Designing a helical minibinder against a Methanocella photolyase

The target is a protein from Methanocella annotated as a DNA repair photolyase, and the sequence used here may be a single domain of it. The site combines loops near the start of the chain with a short helical stretch and parts of strands. It is rich in lysine and arginine, with nonpolar side chains scattered between them.

Target sequence: MKVREICCKTALSPSRLPGLDYTLNPYFGCGHGCIYCYAPATLRYGGPESWGSFVNVKADMPRVLEKEARIKRRGVVGISTVTDPYQPIEERLGLTRRCLEVLLSKDFPVCIQTKSSLVLRDVDILREFREIEVGFTVTTLDSGISAVVEPGASPPRERLKALRALADCGIRTWAFIGPILPGVVDKEVLESVLQSLKDAGVSYVMLDRLRLKPGIWGRMEDALKDEHAILEACRLALFKGDGTFDRLKADAAVICRQLELEHHFSF

The starting binder has 76 residues: MLREIVARLEREEEALDAAIEEVEERLRRADPGDEERRDAIEKELNIIQQIAETVEFQRIGVEAMAEEEEERRRRQ

Predicted starting complex, target first:
């Protein structure tokens, strides 16, 4: 893992995403190494290092954030959208924690999204926010598959335990089921994931399908070269339009209604 | 050649950093009650900051390419 410091040009970036006024991304790059990650395409990353092998650290972000919070309008801050705020290096650096301390002191509403149970380190300050949500991405409950598609992320069972712990502390939680990976996720997997999230006390779930963005299919082919059935299912759903995403969306909607679980689709 | 591109991108970043400081000062000095003017200045600030961030990311990418080329030459 290559680590470098870079300058923070802005901490509160305007967002067009529903429900967010800003995004805050303390890192460029991500140590989770998710094969389905949209961040390289979104950032138009063209460097020689593979996504997942490096992290650039915006070490001065807390200082920049303090300055911006005094002059920019208050609004909902999504943490994070093109990186994970609790990726492995955060345990050493505490950069996300320092940004949260600034946002707390300025009374900003916050929405966190992560794949890491490291967020539990910060429960002491998360509980002090007037408006906060903490969400986890849960792509699968199968730890073997998770290790292939998101090798740096916390195991799925640890993510569920973290959601439960946060909810038990009175923190509003949510889950992102995405991207839905054909061949990994079927109706039975959806039932298991959604039941587990309901049992963990999440307030709502968001679901999204896998999409073709520059670079994703190549990474999928490389990582899933020995998972022929998964790769073929993804190929049929993405390139042939075989109706898999529509069927899984319909299944998820039925299951969520049966569980009385609030749900939203981004597809 | 790659190091020349890095140097050029660094100069662009410095110019953008200076522009950010100028617009931040204008926003800081703007009348708190003049919402329309403050909104316009904040939009300008957001645009300049986004451009600066993009240039920084490009410089970092080119710099990484230069470092790899230099390492490759040292191993030969």
């Amino acid at each position: 893992m290559k680590v470098r410091e870079i300058c923070c040009k802005t901490a509160l970036s305007p967002s067009r995403l529903p429900g967010l006024d800003y995004t805050l991304n303390p890192y460029f790059g991500c140590g989770h190494g998710c094969i389905y990650c949209y961040a390289p395409a979104t950032l138009r990353y063209g460097g020689p290092e593979s996504w997942g092998s490096f992290v650039n650290v915006k070490a001065d972000m807390p200082r920049v954030l303090e300055k911006e919070a005094r002059i920019k309008r208050r609004g909902v801050v999504g943490i994070s959208t093109v990186t994970d705020p609790y990726q492995p290096i955060e345990e050493r650096l505490g950069l996300t924690r320092r940004c949260l301390e600034v946002l707390l002191s300025k009374d900003f509403p916050v929405c966190i999204q992560t794949k890491s149970s490291l967020v539990l380190r910060d429960v002491d300050i998360l509980r002090e926010f007037r408006e906060i949500e903490v969400g986890f991405t849960v792509t699968t409950l199968d730890s073997g598959i998770s290790a292939v598609v998101e090798p740096g992320a916390s195991p799925p069972r640890e993510r569920l335990k973290a959601l439960r712990a946060l909810a038990d502390c009175g923190i509003r939680t949510w889950a992102f089921i995405g991207p839905i990976l054909p061949g990994v996720v079927d109706k039975e997997v959806l039932e298991s994931v959604l039941q587990s999230l309901k049992d963990a006390g999440v307030s709502y779930v968001m679901l999204d399908r896998l999409r073709l963005k520059p670079g994703i299919w190549g990474r999928m082919e490389d990582a899933l070269k020995d998972e022929h059935a998964i790769l073929e299912a993804c190929r049929l759903a993405l390139f042939k339009g075989d109706g898999t995403f529509d069927r899984l969306k319909a299944d998820a909607a039925v299951i969520c209604r049966q569980l009385e679980l609030e749900h939203h689709f981004s597809f | 050649m790659l190091r020349e591109i890095v140097a050029r991108l660094e100069r662009e970043e410095e110019a953008l950093d200076a522009a950010i400081e100028e617009v931040e000062e204008r926003l800081r000095r703007a009348d708190p009650g003049d919402e329309e003017r403050r909104d316009a200045i904040e939009k300008e600030l957001n645009i300049i900051q986004q451009i600066a961030e993009t240039v920084e990311f490009q410089r970092i990418g080119v710099e990484a390419m230069a470092e790899e080329e230099e390492e490759r030459r040292r191993r030969q």

Its first helix places acidic side chains against target K9 and K67 and touches target I71. Its second helix runs across the site, from target K72 and R73, past T10 and K9, to I6, F28 and P48.

All structures and binding effects here are computed predictions, with no experimental measurement behind them. Each candidate makes a few swaps in the baseline, the best design so far, and is compared with it. Swaps always refer to binder positions.

We begin with R28E+E53D+I60V, which greatly reduces predicted binding. In the baseline, binder R28 has no stable contact, E53 lies against target K9 and forms a salt bridge with K58, and I60 rests on target I6. The two contacting side chains each lose a carbon, so lost reach is a plausible cause. The candidate has no reliable modelled placement, however, and no swap can be singled out. The starting design remains the baseline.

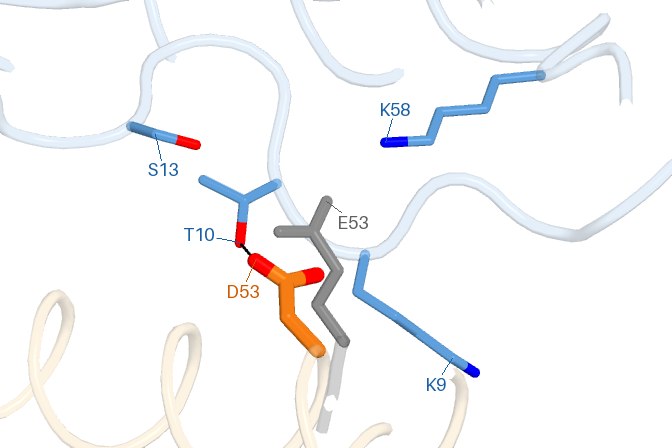
E53D near target K9, T10, S13 and K58, with the old side chain gray, the new one orange and target residues blue. Here and below, any dashes link polar atoms that lie close in one sampled model; the description keeps to bonds found in a majority of the models.

With N46Q+F57E, predicted binding again falls sharply. Binder N46 had touched target P14 and hydrogen-bonded to K72, while binder F57 lay against target F28. Glutamine moves the amide farther out, and glutamate puts a charge where two aromatic rings met. Either could be costly, but the new contacts cannot be modelled with confidence. Neither swap is kept.

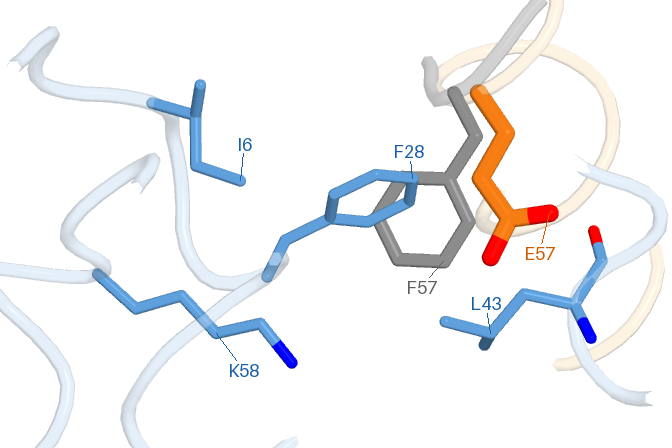
F57E, overlaid on the earlier design's pose, with target I6, F28, L43 and K58.

E24Q+E42D+E56R reduces predicted binding by a wide margin and yields no dependable pose. Binder E24 loses the charge that paired with target K67. Binder E42, which hydrogen-bonded to target Y22 and the R73 backbone and paired with the R73 side chain, becomes shorter. Binder E56, which hydrogen-bonded to the target C7 backbone, turns positive beside target K9, where repulsion is plausible. The baseline stands.

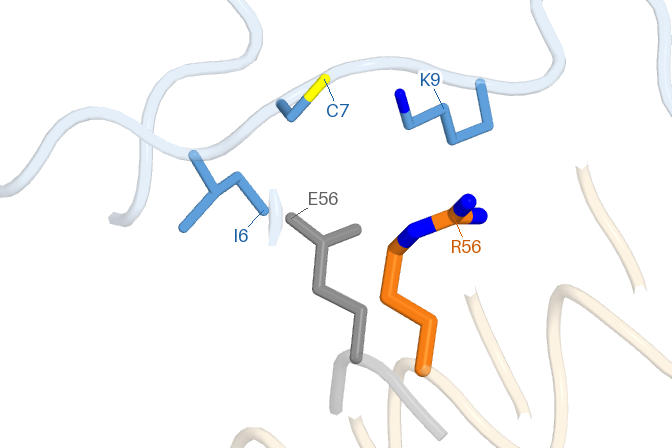
E56R beside target I6, C7 and K9.

For E24Q+Q49S+E56R, the reduction in predicted binding is also large, and the placement is again uncertain. Binder Q49 had hydrogen-bonded to target T10, E68 and K72, a span that serine is probably too short to cover. Because this candidate shares two swaps with the previous one, the loss cannot be assigned to Q49S. All three are dropped.

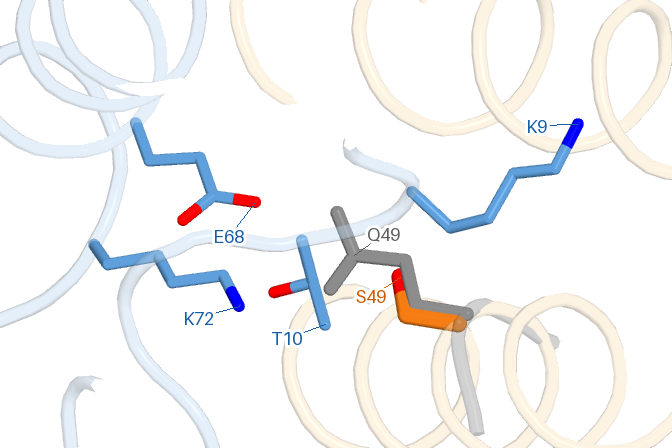
Q49S, overlaid on the earlier design's pose, among target K9, T10, E68 and K72.

Q49E+E56V leaves predicted binding reduced. The binder's new E49 keeps its hydrogen bond to target T10 and forms a salt bridge with K72, but it sits close to the like charge of target E68. Glutamine can both donate and accept hydrogen bonds, which may suit a spot between opposite charges better. Binder V56 still touches target K9 but cannot make the side-chain hydrogen bond to the C7 backbone. Binder E13 and E53 also lose contacts with target K9. The baseline is retained.

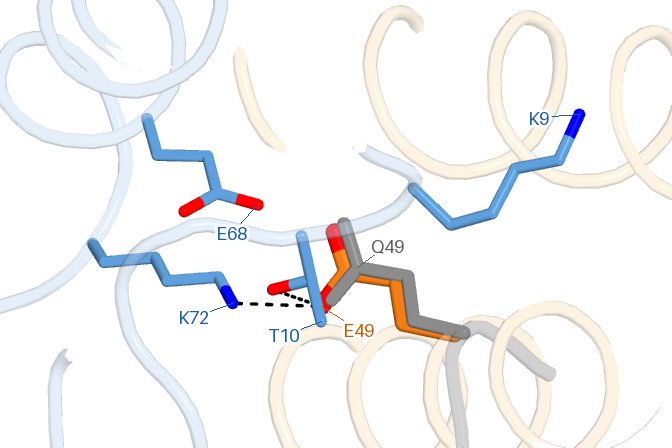
Q49E among target K9, T10, E68 and K72.

R28E+E68Q improves predicted binding. Where binder R28 had no lasting partner, E28 forms a salt bridge with target R70 and lies against I71. Binder Q68 touches target P48 just as the glutamate did. The new charge pair is the likelier explanation, although the swaps are not tested separately. R28E was also in the first candidate, so a potentially useful swap can be masked by its companions. This design becomes the baseline.

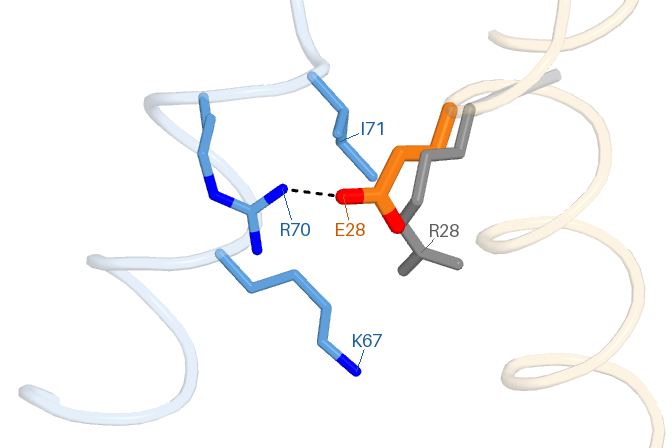
R28E facing target K67, R70 and I71.

Under I60R+G61L+A64I, predicted binding is reduced. Binder R60 still touches target I6, L61 settles against target G47, and I64 reaches target R4 and E49 in addition to P48. Elsewhere, binder E53 loses its salt bridge with target K58, and binder E56 loses its hold on target C7. The added bulk may displace the helix enough to trade these polar interactions for extra packing. None of the swaps is carried forward.

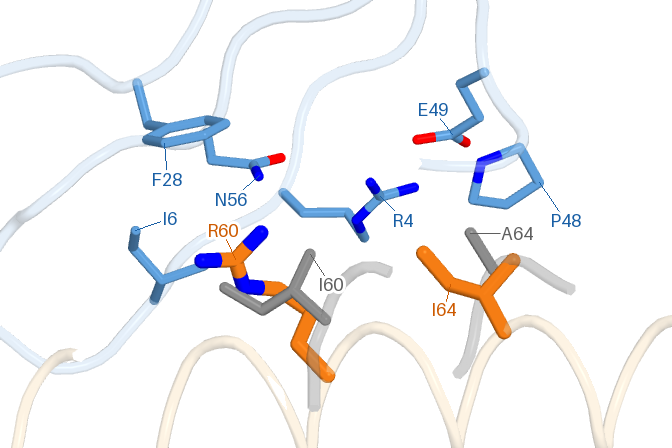
A64I and I60R with target R4, I6, F28, P48, E49 and N56.

E24Q+N46Y+F57E brings a large reduction in predicted binding. Binder Q24 still touches target K67 and I71, but without the salt bridge. Binder Y46 keeps the contact with target P14 and loses the hydrogen bond to K72, while E57 now presents a charge to target F28. Binder E42, though unaltered, loses its contacts with target Y22, K72 and R73. Tyrosine one turn away may be too bulky for that cluster. The baseline stays in place.

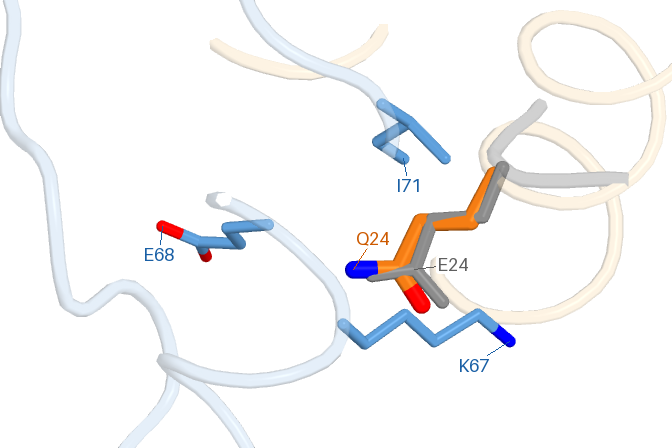
E24Q near target K67, E68 and I71.

Predicted binding is heavily reduced by E42K+I60L, with no trustworthy pose to inspect. Lysine at binder position 42 replaces a hydrogen-bond acceptor with a positive charge near target K72 and R73. That looks more disruptive than exchanging isoleucine for leuc­ine against target I6, but this is an inference from chemistry alone. Both swaps are discarded.

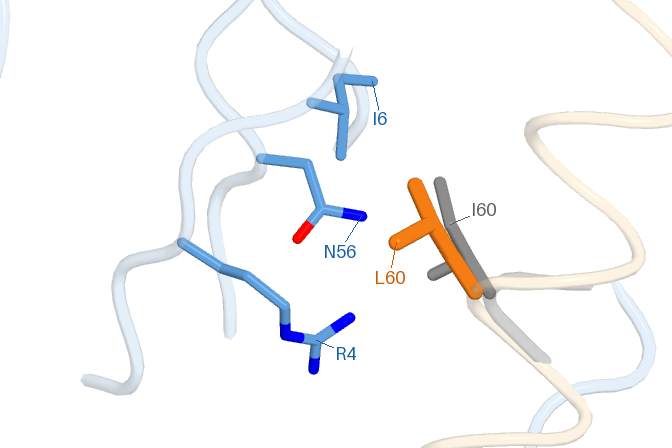
I60L, overlaid on the earlier design's pose, with target R4, I6 and N56.

N46H+I51G+Q68E greatly reduces predicted binding. Like tyrosine before it, binder H46 touches target P14 but misses the hydrogen bond to K72. Binder position 51 has no stable target contact in either form, though glycine tends to destabilize a helix. The restored binder E68 only grazes target P48, and salt bridges from binder E53 to target K58 and from binder E67 to target K2 disappear. The baseline is kept.

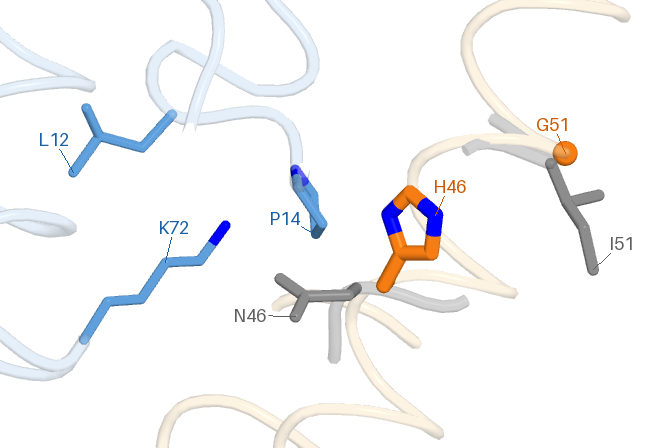
N46H and I51G with target L12, P14 and K72.

The pair L27Q+A52Q also reduces predicted binding steeply, and the complex cannot be placed reliably. Binder L27 had made a nonpolar contact with target I71, and the small A52 had fitted against target K9. Glutamine may be too polar for the first spot or too large for the second. Neither is adopted.

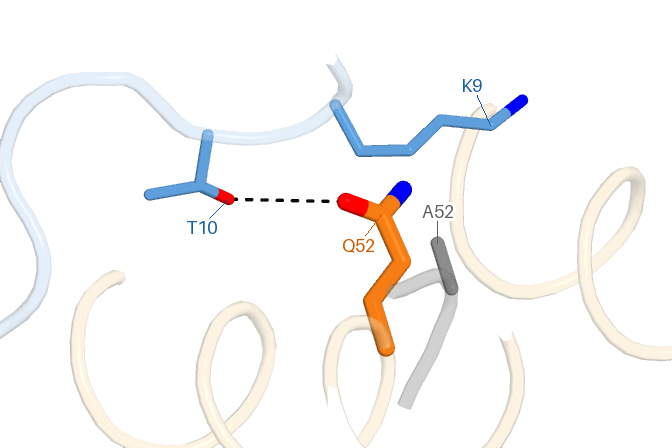
A52Q next to target K9 and T10.

With E24A+E25D+A64I, predicted binding is improved. Binder E24 had paired with target K67 but also lay near the negative target E68. A24 removes that likely repulsion and makes little contact, while D25, at a previously unengaged position, takes over the salt bridge to K67. Binder I64 again spreads across target R4, P48 and E49, this time without the bulky swaps at 60 and 61, and the bonds to target K58 and C7 survive. Binder Q49 gains a hydrogen bond to the target K9 backbone, while binder E67 and Q68 lose their contacts. The credit belongs to the three swaps together, and all enter the new baseline.

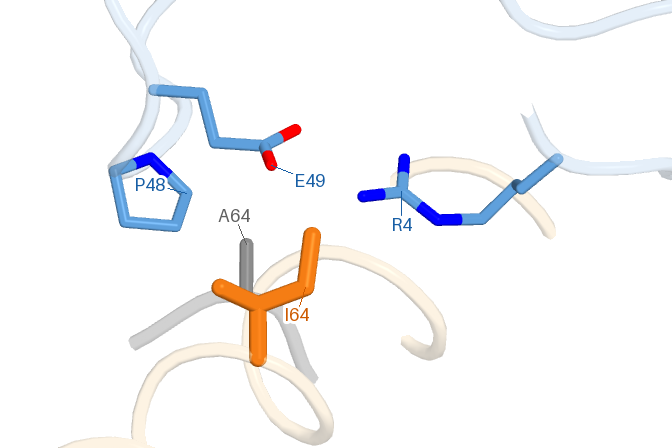
A64I against target R4, P48 and E49.

E42Q+E53D+F57E produces a large reduction in predicted binding and no convincing pose. It removes the binder's negative charge near target K72 and R73, shortens the side chain that reached target K58, and takes away the ring against target F28. Three contact points change at once, so their separate costs are unknown. The baseline carries on.

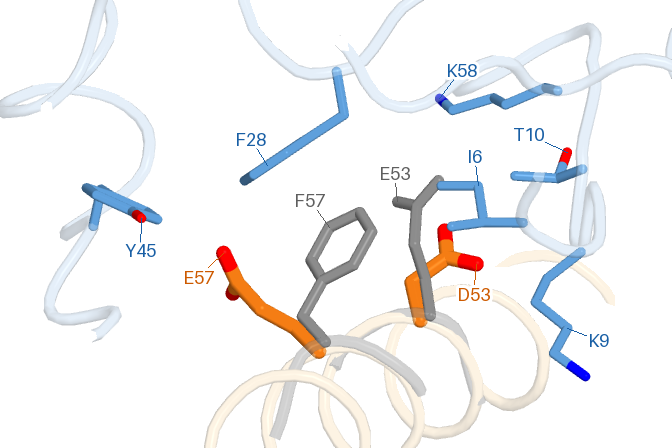
F57E and E53D, overlaid on the earlier design's pose, with target I6, K9, T10, F28, Y45 and K58.

For D17E+D39M, predicted binding is reduced. Binder E17 keeps the salt bridge to target K9, and M39 only brushes target R73, as the aspartate did in this baseline. Binder E13 no longer lies against target K9, but the contacts otherwise do little to explain the result. The swaps are set aside.

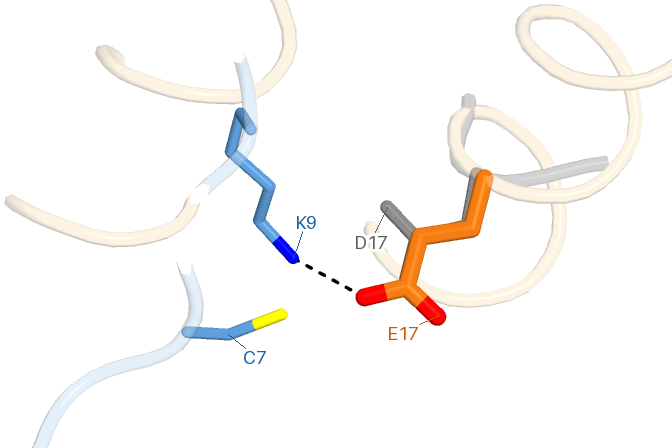
D17E near target C7 and K9.

N46D+E53D reduces predicted binding substantially. Binder D46 still touches target P14 and makes a salt bridge with K72. Binder D53 stays against target K9 and hydrogen-bonds to T10, but no longer pairs with K58. The binder shifts position, and its Q49 loses the hydrogen bond to target T10. A new salt bridge apparently does not compensate for disturbing the surrounding network. The baseline is retained.

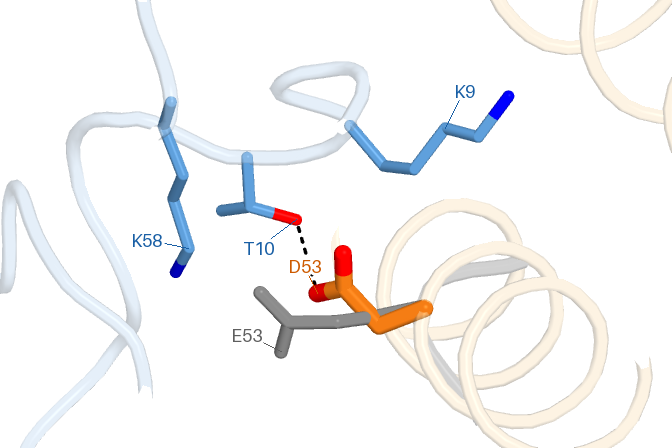
E53D among target K9, T10 and K58.

The best design overall is the starting binder with E24A+E25D+R28E+A64I+E68Q. Its predicted binding is improved over the start, and its interface is modelled with confidence.

Final sequence: MLREIVARLEREEEALDAAIEEVADRLERADPGDEERRDAIEKELNIIQQIAETVEFQRIGVEIMAEQEEERRRRQ

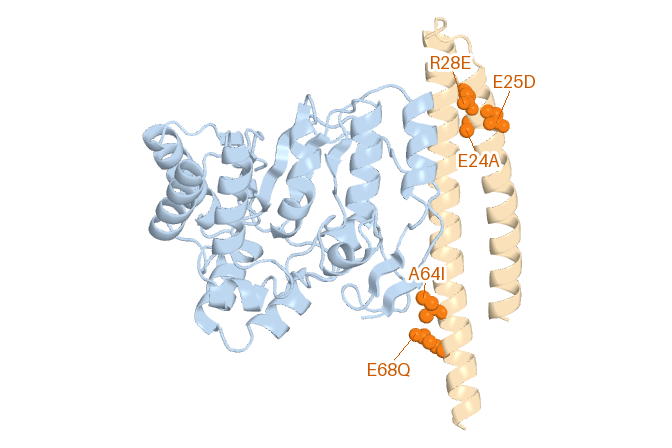
The whole final complex, with the target pale blue, the binder pale orange and side chains that differ from the start as orange spheres.

The predictions favor a binder that meets this target's positive charges with well-placed acids: E13 and D17 for target K9, D25 for K67, E28 for R70, and the longer glutamate at 53 for K58. They favor keeping the polar core of the second helix, with binder E42 bonded to target Y22 and the R73 backbone, N46 to K72, Q49 to T10, E68 and K72, and E56 to the C7 backbone. Nonpolar support comes from binder L27 on target I71, L45 on K72, a small A52 on K9, F57 on F28, I60 on I6, and I64 and M65 around P48.

The predictions argue against acids close to target E68, positive charge at binder 42 or 56, replacing N46, shortening E53, a charge in place of F57, and added bulk at 60 and 61. Every swap was tested alongside others, so these preferences describe combinations more firmly than they describe any single position.